# Design review: a minibinder against a DNA methyltransferase

The target, a DNA methyltransferase or possibly one domain of it: MDEIAVERVLRIVELVPAARVVAYGTVGAVADCSPRYVGRVMREFGSNVTWWRVVNAAGILPPEIFARARIHWEDEGTPHSHDRVERVAFVDVDELDELWRTHGIEPKCG

The 63-residue starting binder: MEEEREIRKMARKIFFEYLRKAEEKGNSRVIEKIKKYFKNFRKGIKDGFIESFEKFVKAIAAL

The site centred on a target helix bearing acidic E3, E7 and E14, basic R8 and R11, and hydrophobic I4 and L10. It was flanked by the target's N48 loop and its C-terminal stretch from W100 onward. Binder helix 1 ran along the site, while helix 2 reached target E3, I4 and E7. All structures and effects on binding were computed, with each outcome reflecting a model's assessment of the interface rather than a measurement.

## Helix 1 and the target's C-terminal stretch

F16L/R20E was a far poorer predicted binder than the start. Binder F16 had rested against target E7, R8, R11 and W100, while binder R20 hydrogen-bonded to H103 and the W100 backbone. The mutant could not be placed reliably, and neither swap could be blamed alone.

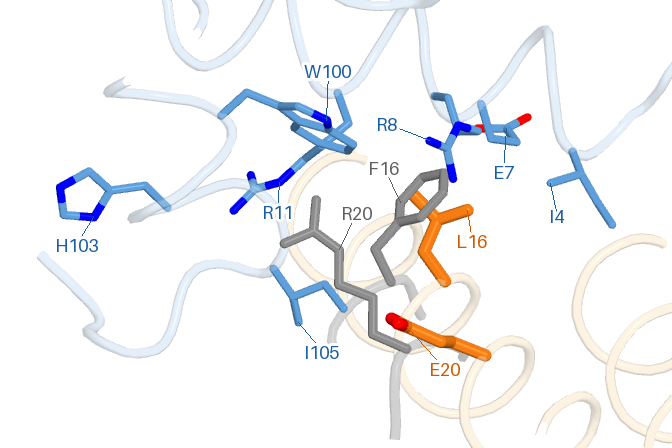
F16L/R20E near target R11, W100 and H103, with old side chains gray, new ones orange and target residues blue. In every panel, a dashed line is a polar contact in that particular model; the description keeps to bonds found in a majority of the models.

K13I/F16L/Y18E came out ahead in the prediction and became the current lead. Binder I13 kept the contact with target R11 and added I105 and P107, a plausible hydrophobic match. Binder L16 and R20 also met I105, leaving W100, and R20 gave up its hydrogen bonds. Position 18 had no lasting contact before or after.

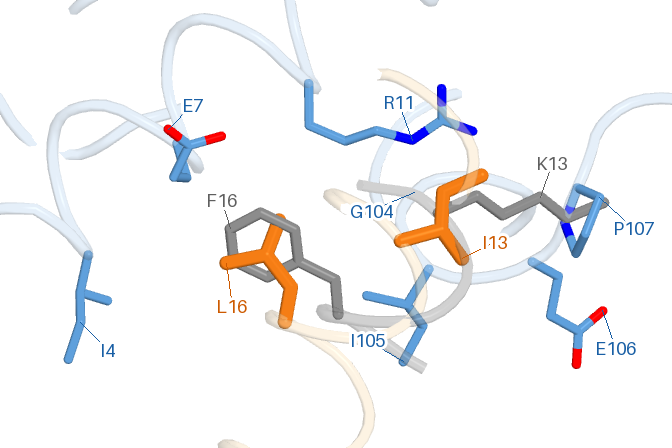
K13I and F16L beside target R11, I105 and P107.

I13E/S28K brought a large predicted loss and no dependable pose. Binder I13 had touched target R11, I105 and P107, whereas S28, on helix 2, had no steady partner. A carboxylate probably suited the nonpolar I105 and P107 poorly, despite the nearby arginine.

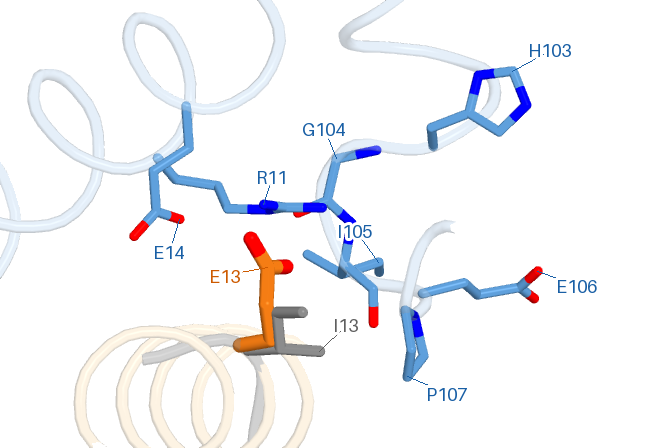
I13E overlaid on the earlier pose, near target R11, I105 and P107.

## The N48 loop and the acidic helix face

K9H/F38W was predicted to bind much more weakly. Binder K9 had lain against target E14, and F38, on helix 2, against E7. Lost positive charge or added bulk could have mattered, but the mutant's position was too uncertain to tell.

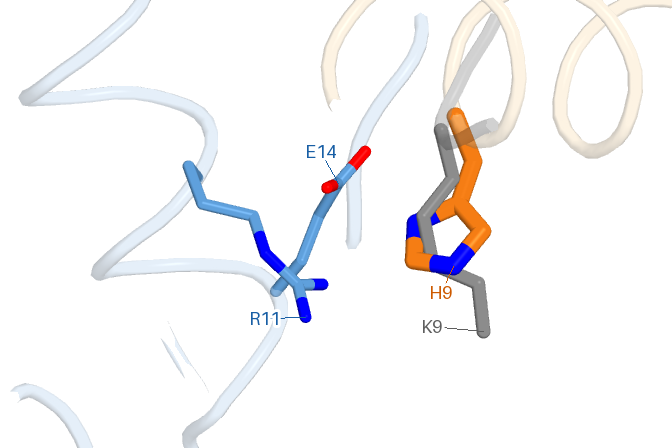
K9H beside target R11 and E14.

Binder R8F, alone, came out far behind in the prediction. The arginine had hydrogen-bonded to target N48, which a phenyl ring cannot do, and no reliable binding arrangement emerged.

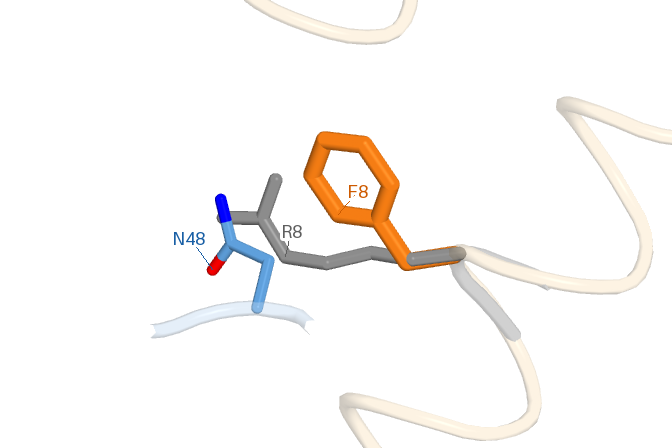
R8F overlaid on the earlier pose, beside target N48.

R8F/R42K was a better predicted binder and became the current lead. Binder F8 leaned on target N48, and K42 kept the arginine's salt bridge to E3. Binder R12 gained a hydrogen bond to N48 and R5 reached target W52, while binder F15 left I4. Adding the conservative helix 2 swap thus reversed the outcome of R8F, for reasons the contacts did not make clear.

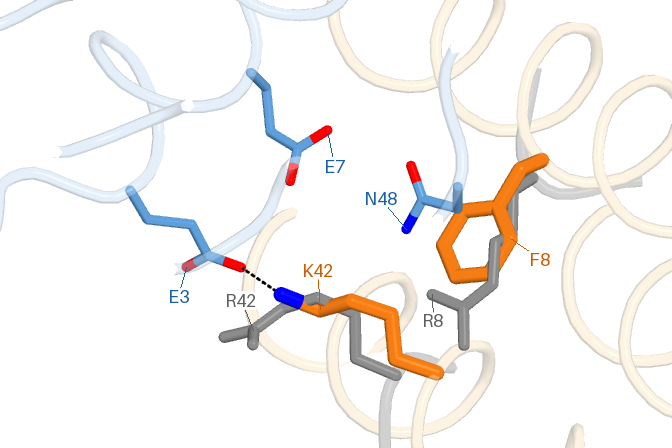
R8F/R42K with target E3, E7 and N48.

For L16N/R20V/F38N, the predicted effect was strongly negative. Binder L16 had covered target E7, R11 and I105, F38 had met E7, and R20 had only grazed I105. No trustworthy pose remained, perhaps because small, polar asparagines could not replace the hydrophobic packing from both helices.

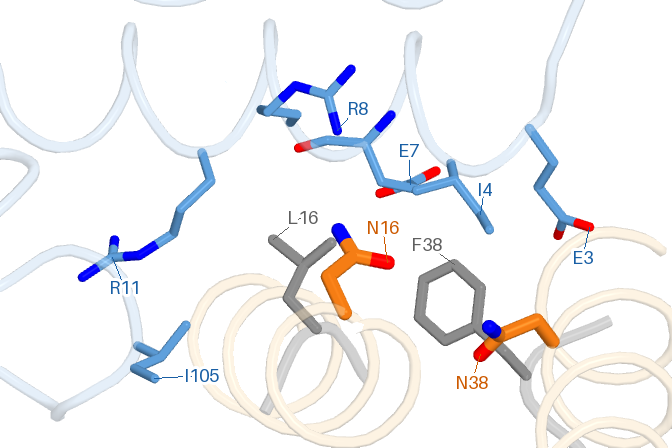
L16N and F38N overlaid on the earlier pose, near target E7, R11 and I105.

K9H/K35Q produced a large predicted loss. Binder H9 stayed against target E14 and even added a hydrogen bond, while Q35 only brushed E3 and I4, where the lysine had packed against I4. Both swaps removed positive charge near acidic residues, which may have outweighed the new bond.

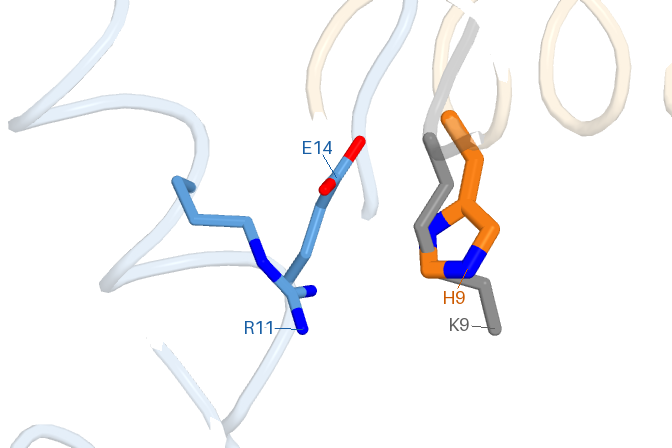
K9H with target R11 and E14.

K39R was predicted to bind more tightly and was carried forward. The helix 2 lysine had made no steady contact, but the arginine lay against target E3 and formed a salt bridge, probably helped by its longer reach and broad charged group. Binder K42 lost its own bridge to E3, so the target glutamate effectively changed partners.

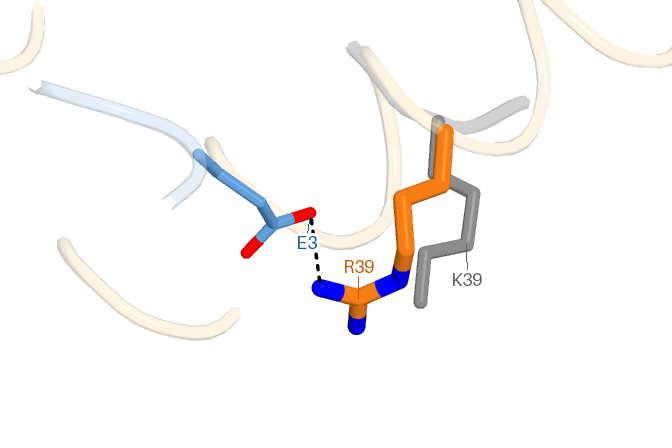
K39R beside target E3.

## The central face of helix 1

R12H/E23D fell far behind the current lead in the prediction. Binder R12 had bridged target E7 and E14 while lying across L10 and R11; E23 had scarcely reached I4. The mutant had no settled placement. Histidine, short and mostly neutral, was the likelier cause, being ill-suited to spanning those glutamates.

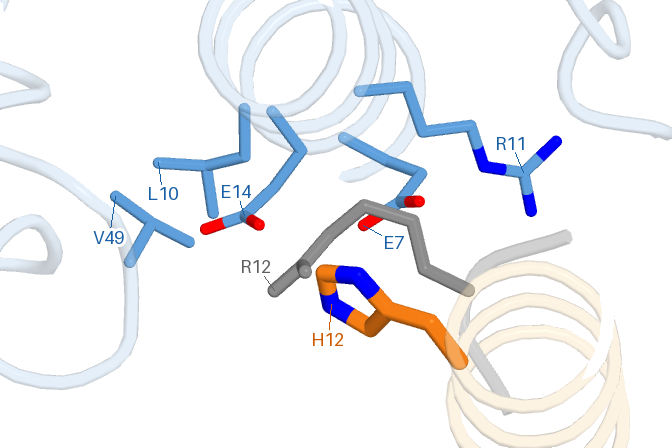
R12H among target E7, L10, R11 and E14.

F8T/L16H/R20F was a much poorer predicted binder. The swaps altered the binder's contact with target N48 at position 8, with E7, R11 and I105 at 16, and with I105 at 20. A polar ring may have fitted badly in leucine's place, but without a credible pose the effects could not be separated.

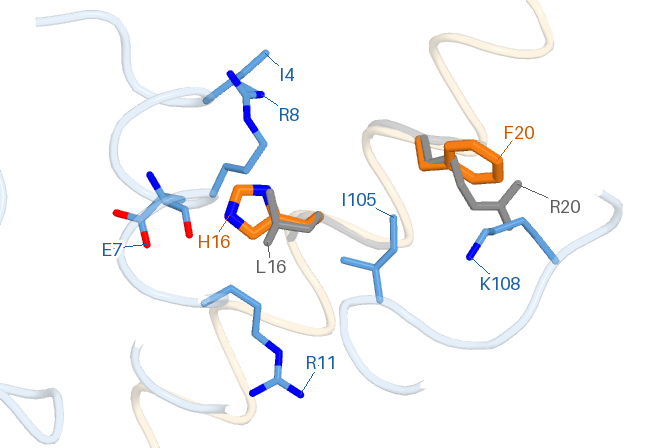
L16H and R20F overlaid on the earlier pose, near target E7, R11 and I105.

L16F/R39A had a strongly negative predicted effect. Alanine could not keep binder R39's salt bridge to target E3, and the original phenylalanine may no longer have fitted where L16 met I105. Both explanations remained tentative, since the mutant could not be positioned with confidence.

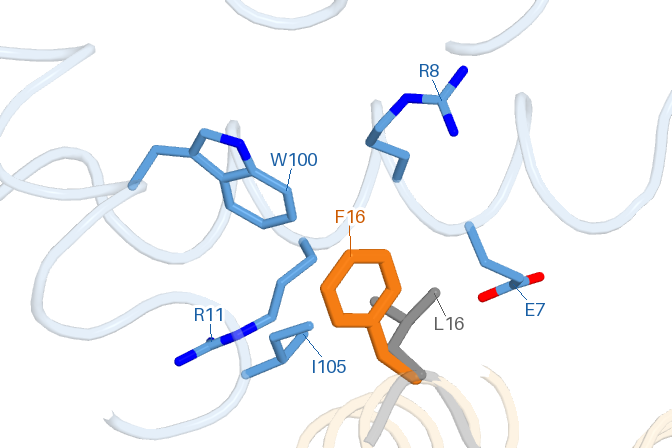
L16F overlaid on the earlier pose, near target R11, W100 and I105.

## The interface rim and neighbouring packing sites

E4D/E17L was predicted to bind far more weakly, with no reliable pose. Binder E4 had only skimmed target N48, and E17 had rested on I105. These modest contacts did not explain so large a loss.

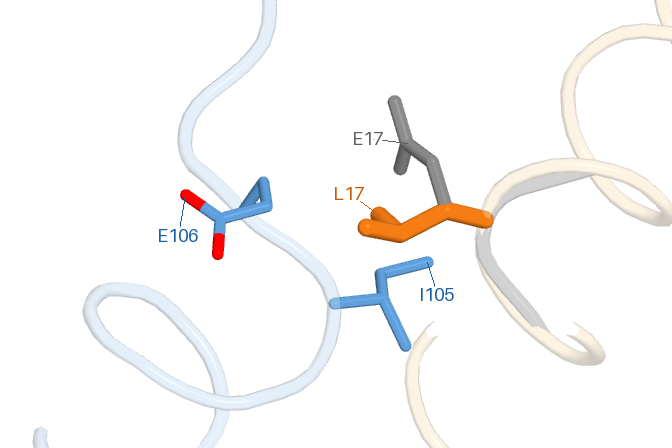
E17L overlaid on the earlier pose, beside target I105 and E106.

F8L/F15G came out far behind in the prediction. Binder L8 still met target N48, but G15 lost the ring's contact with E7. New contacts from helix 2, including a K42 salt bridge to target E7, did not compensate. Glycine was the likelier problem, as it removes packing surface and tends to destabilize helices.

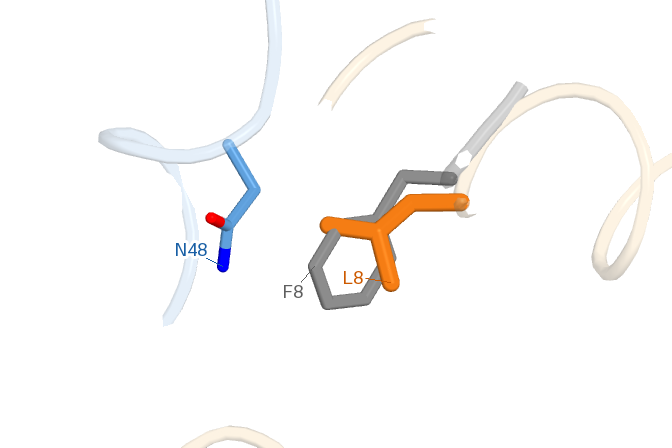
F8L beside target N48.

E17S/F49V gave a predicted gain and became the current lead. Binder S17 touched target I105 more lightly than the glutamate had, and loop position 49 stayed without a steady partner. Binder I13 renewed its contact with I105, and K42 bridged to target E7. The benefit may have been indirect, and neither swap was tested alone.

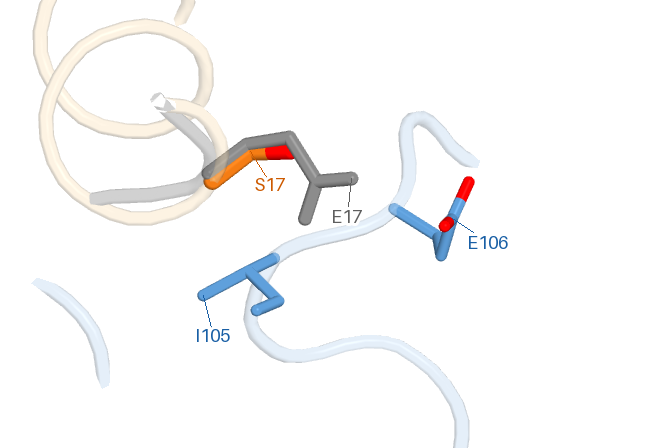
E17S near target I105 and E106.

With I13Q/F38Y, the predicted loss was large. Binder I13 had lain against target R11, I105 and P107, and F38 against E7. Both positions became more polar, and no dependable pose was found. As with I13E, this suggested a preference for a nonpolar residue at 13, though each had a companion swap.

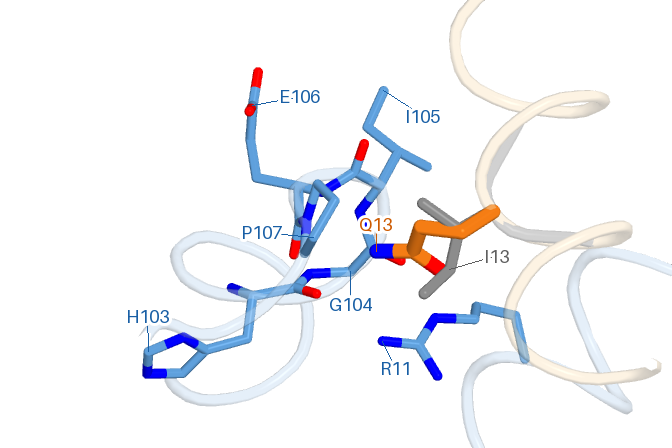
I13Q overlaid on the earlier pose, near target R11, I105 and P107.

E4R/L19I came out ahead in the prediction and was kept. Binder R4 settled against target N48, which the glutamate had hardly reached, and I19 preserved the leucine's contact with target I4. Binder F15, L16 and K35 gained contacts with target I4, R8 and E3 respectively, suggesting a closer fit along the helix.

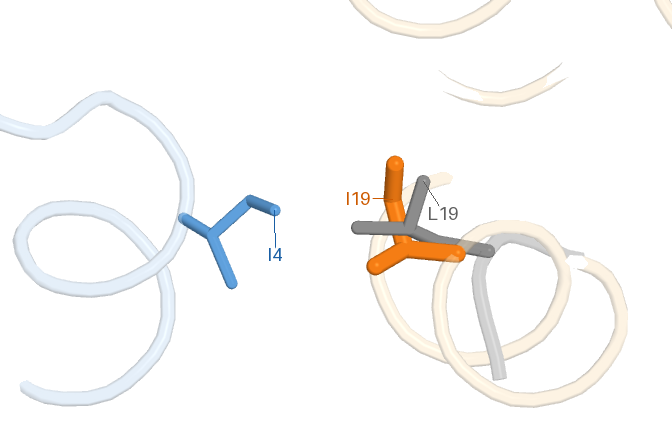
L19I beside target I4.

## The interface as a whole

The best design, a far better predicted binder than the start, carried E4R/R8F/K13I/F16L/E17S/Y18E/L19I/K39R/R42K/F49V.

Its sequence: MEERREIFKMARIIFLSEIRKAEEKGNSRVIEKIKKYFRNFKKGIKDGVIESFEKFVKAIAAL

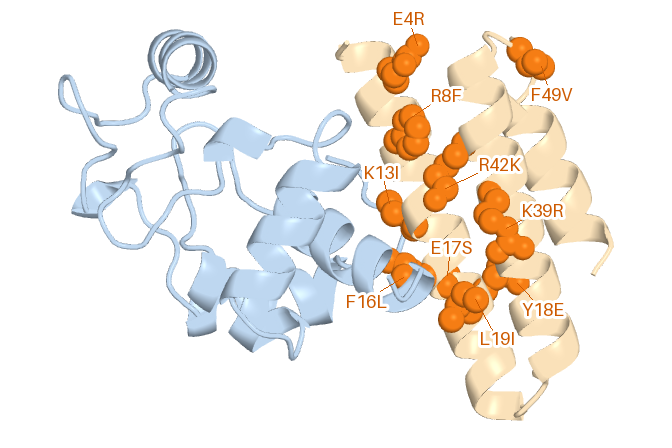
The final complex, with the target pale blue, the binder pale orange and side chains that differ from the start as orange spheres.

The predictions favored long, positively charged binder side chains facing the target's glutamates: R12 between E7 and E14, R39 at E3, K9 near E14, and K35 by E3 and I4. They also favored nonpolar packing, with binder I13 and L16 against target R11 and I105, and binder F15, I19 and F38 over the I4 and E7 patch. Binder R20 added contact with I105, while R4, R5 and F8 covered the target's N48 loop, although F8 was favored only together with K42.

The changes to avoid were polar residues at binder positions 13, 16 and 38, glycine at 15, and loss of positive charge at 9, 12, 20, 35 or 39. These warnings came from combined swaps, so they describe patterns the predictions disfavored more firmly than they describe any single residue.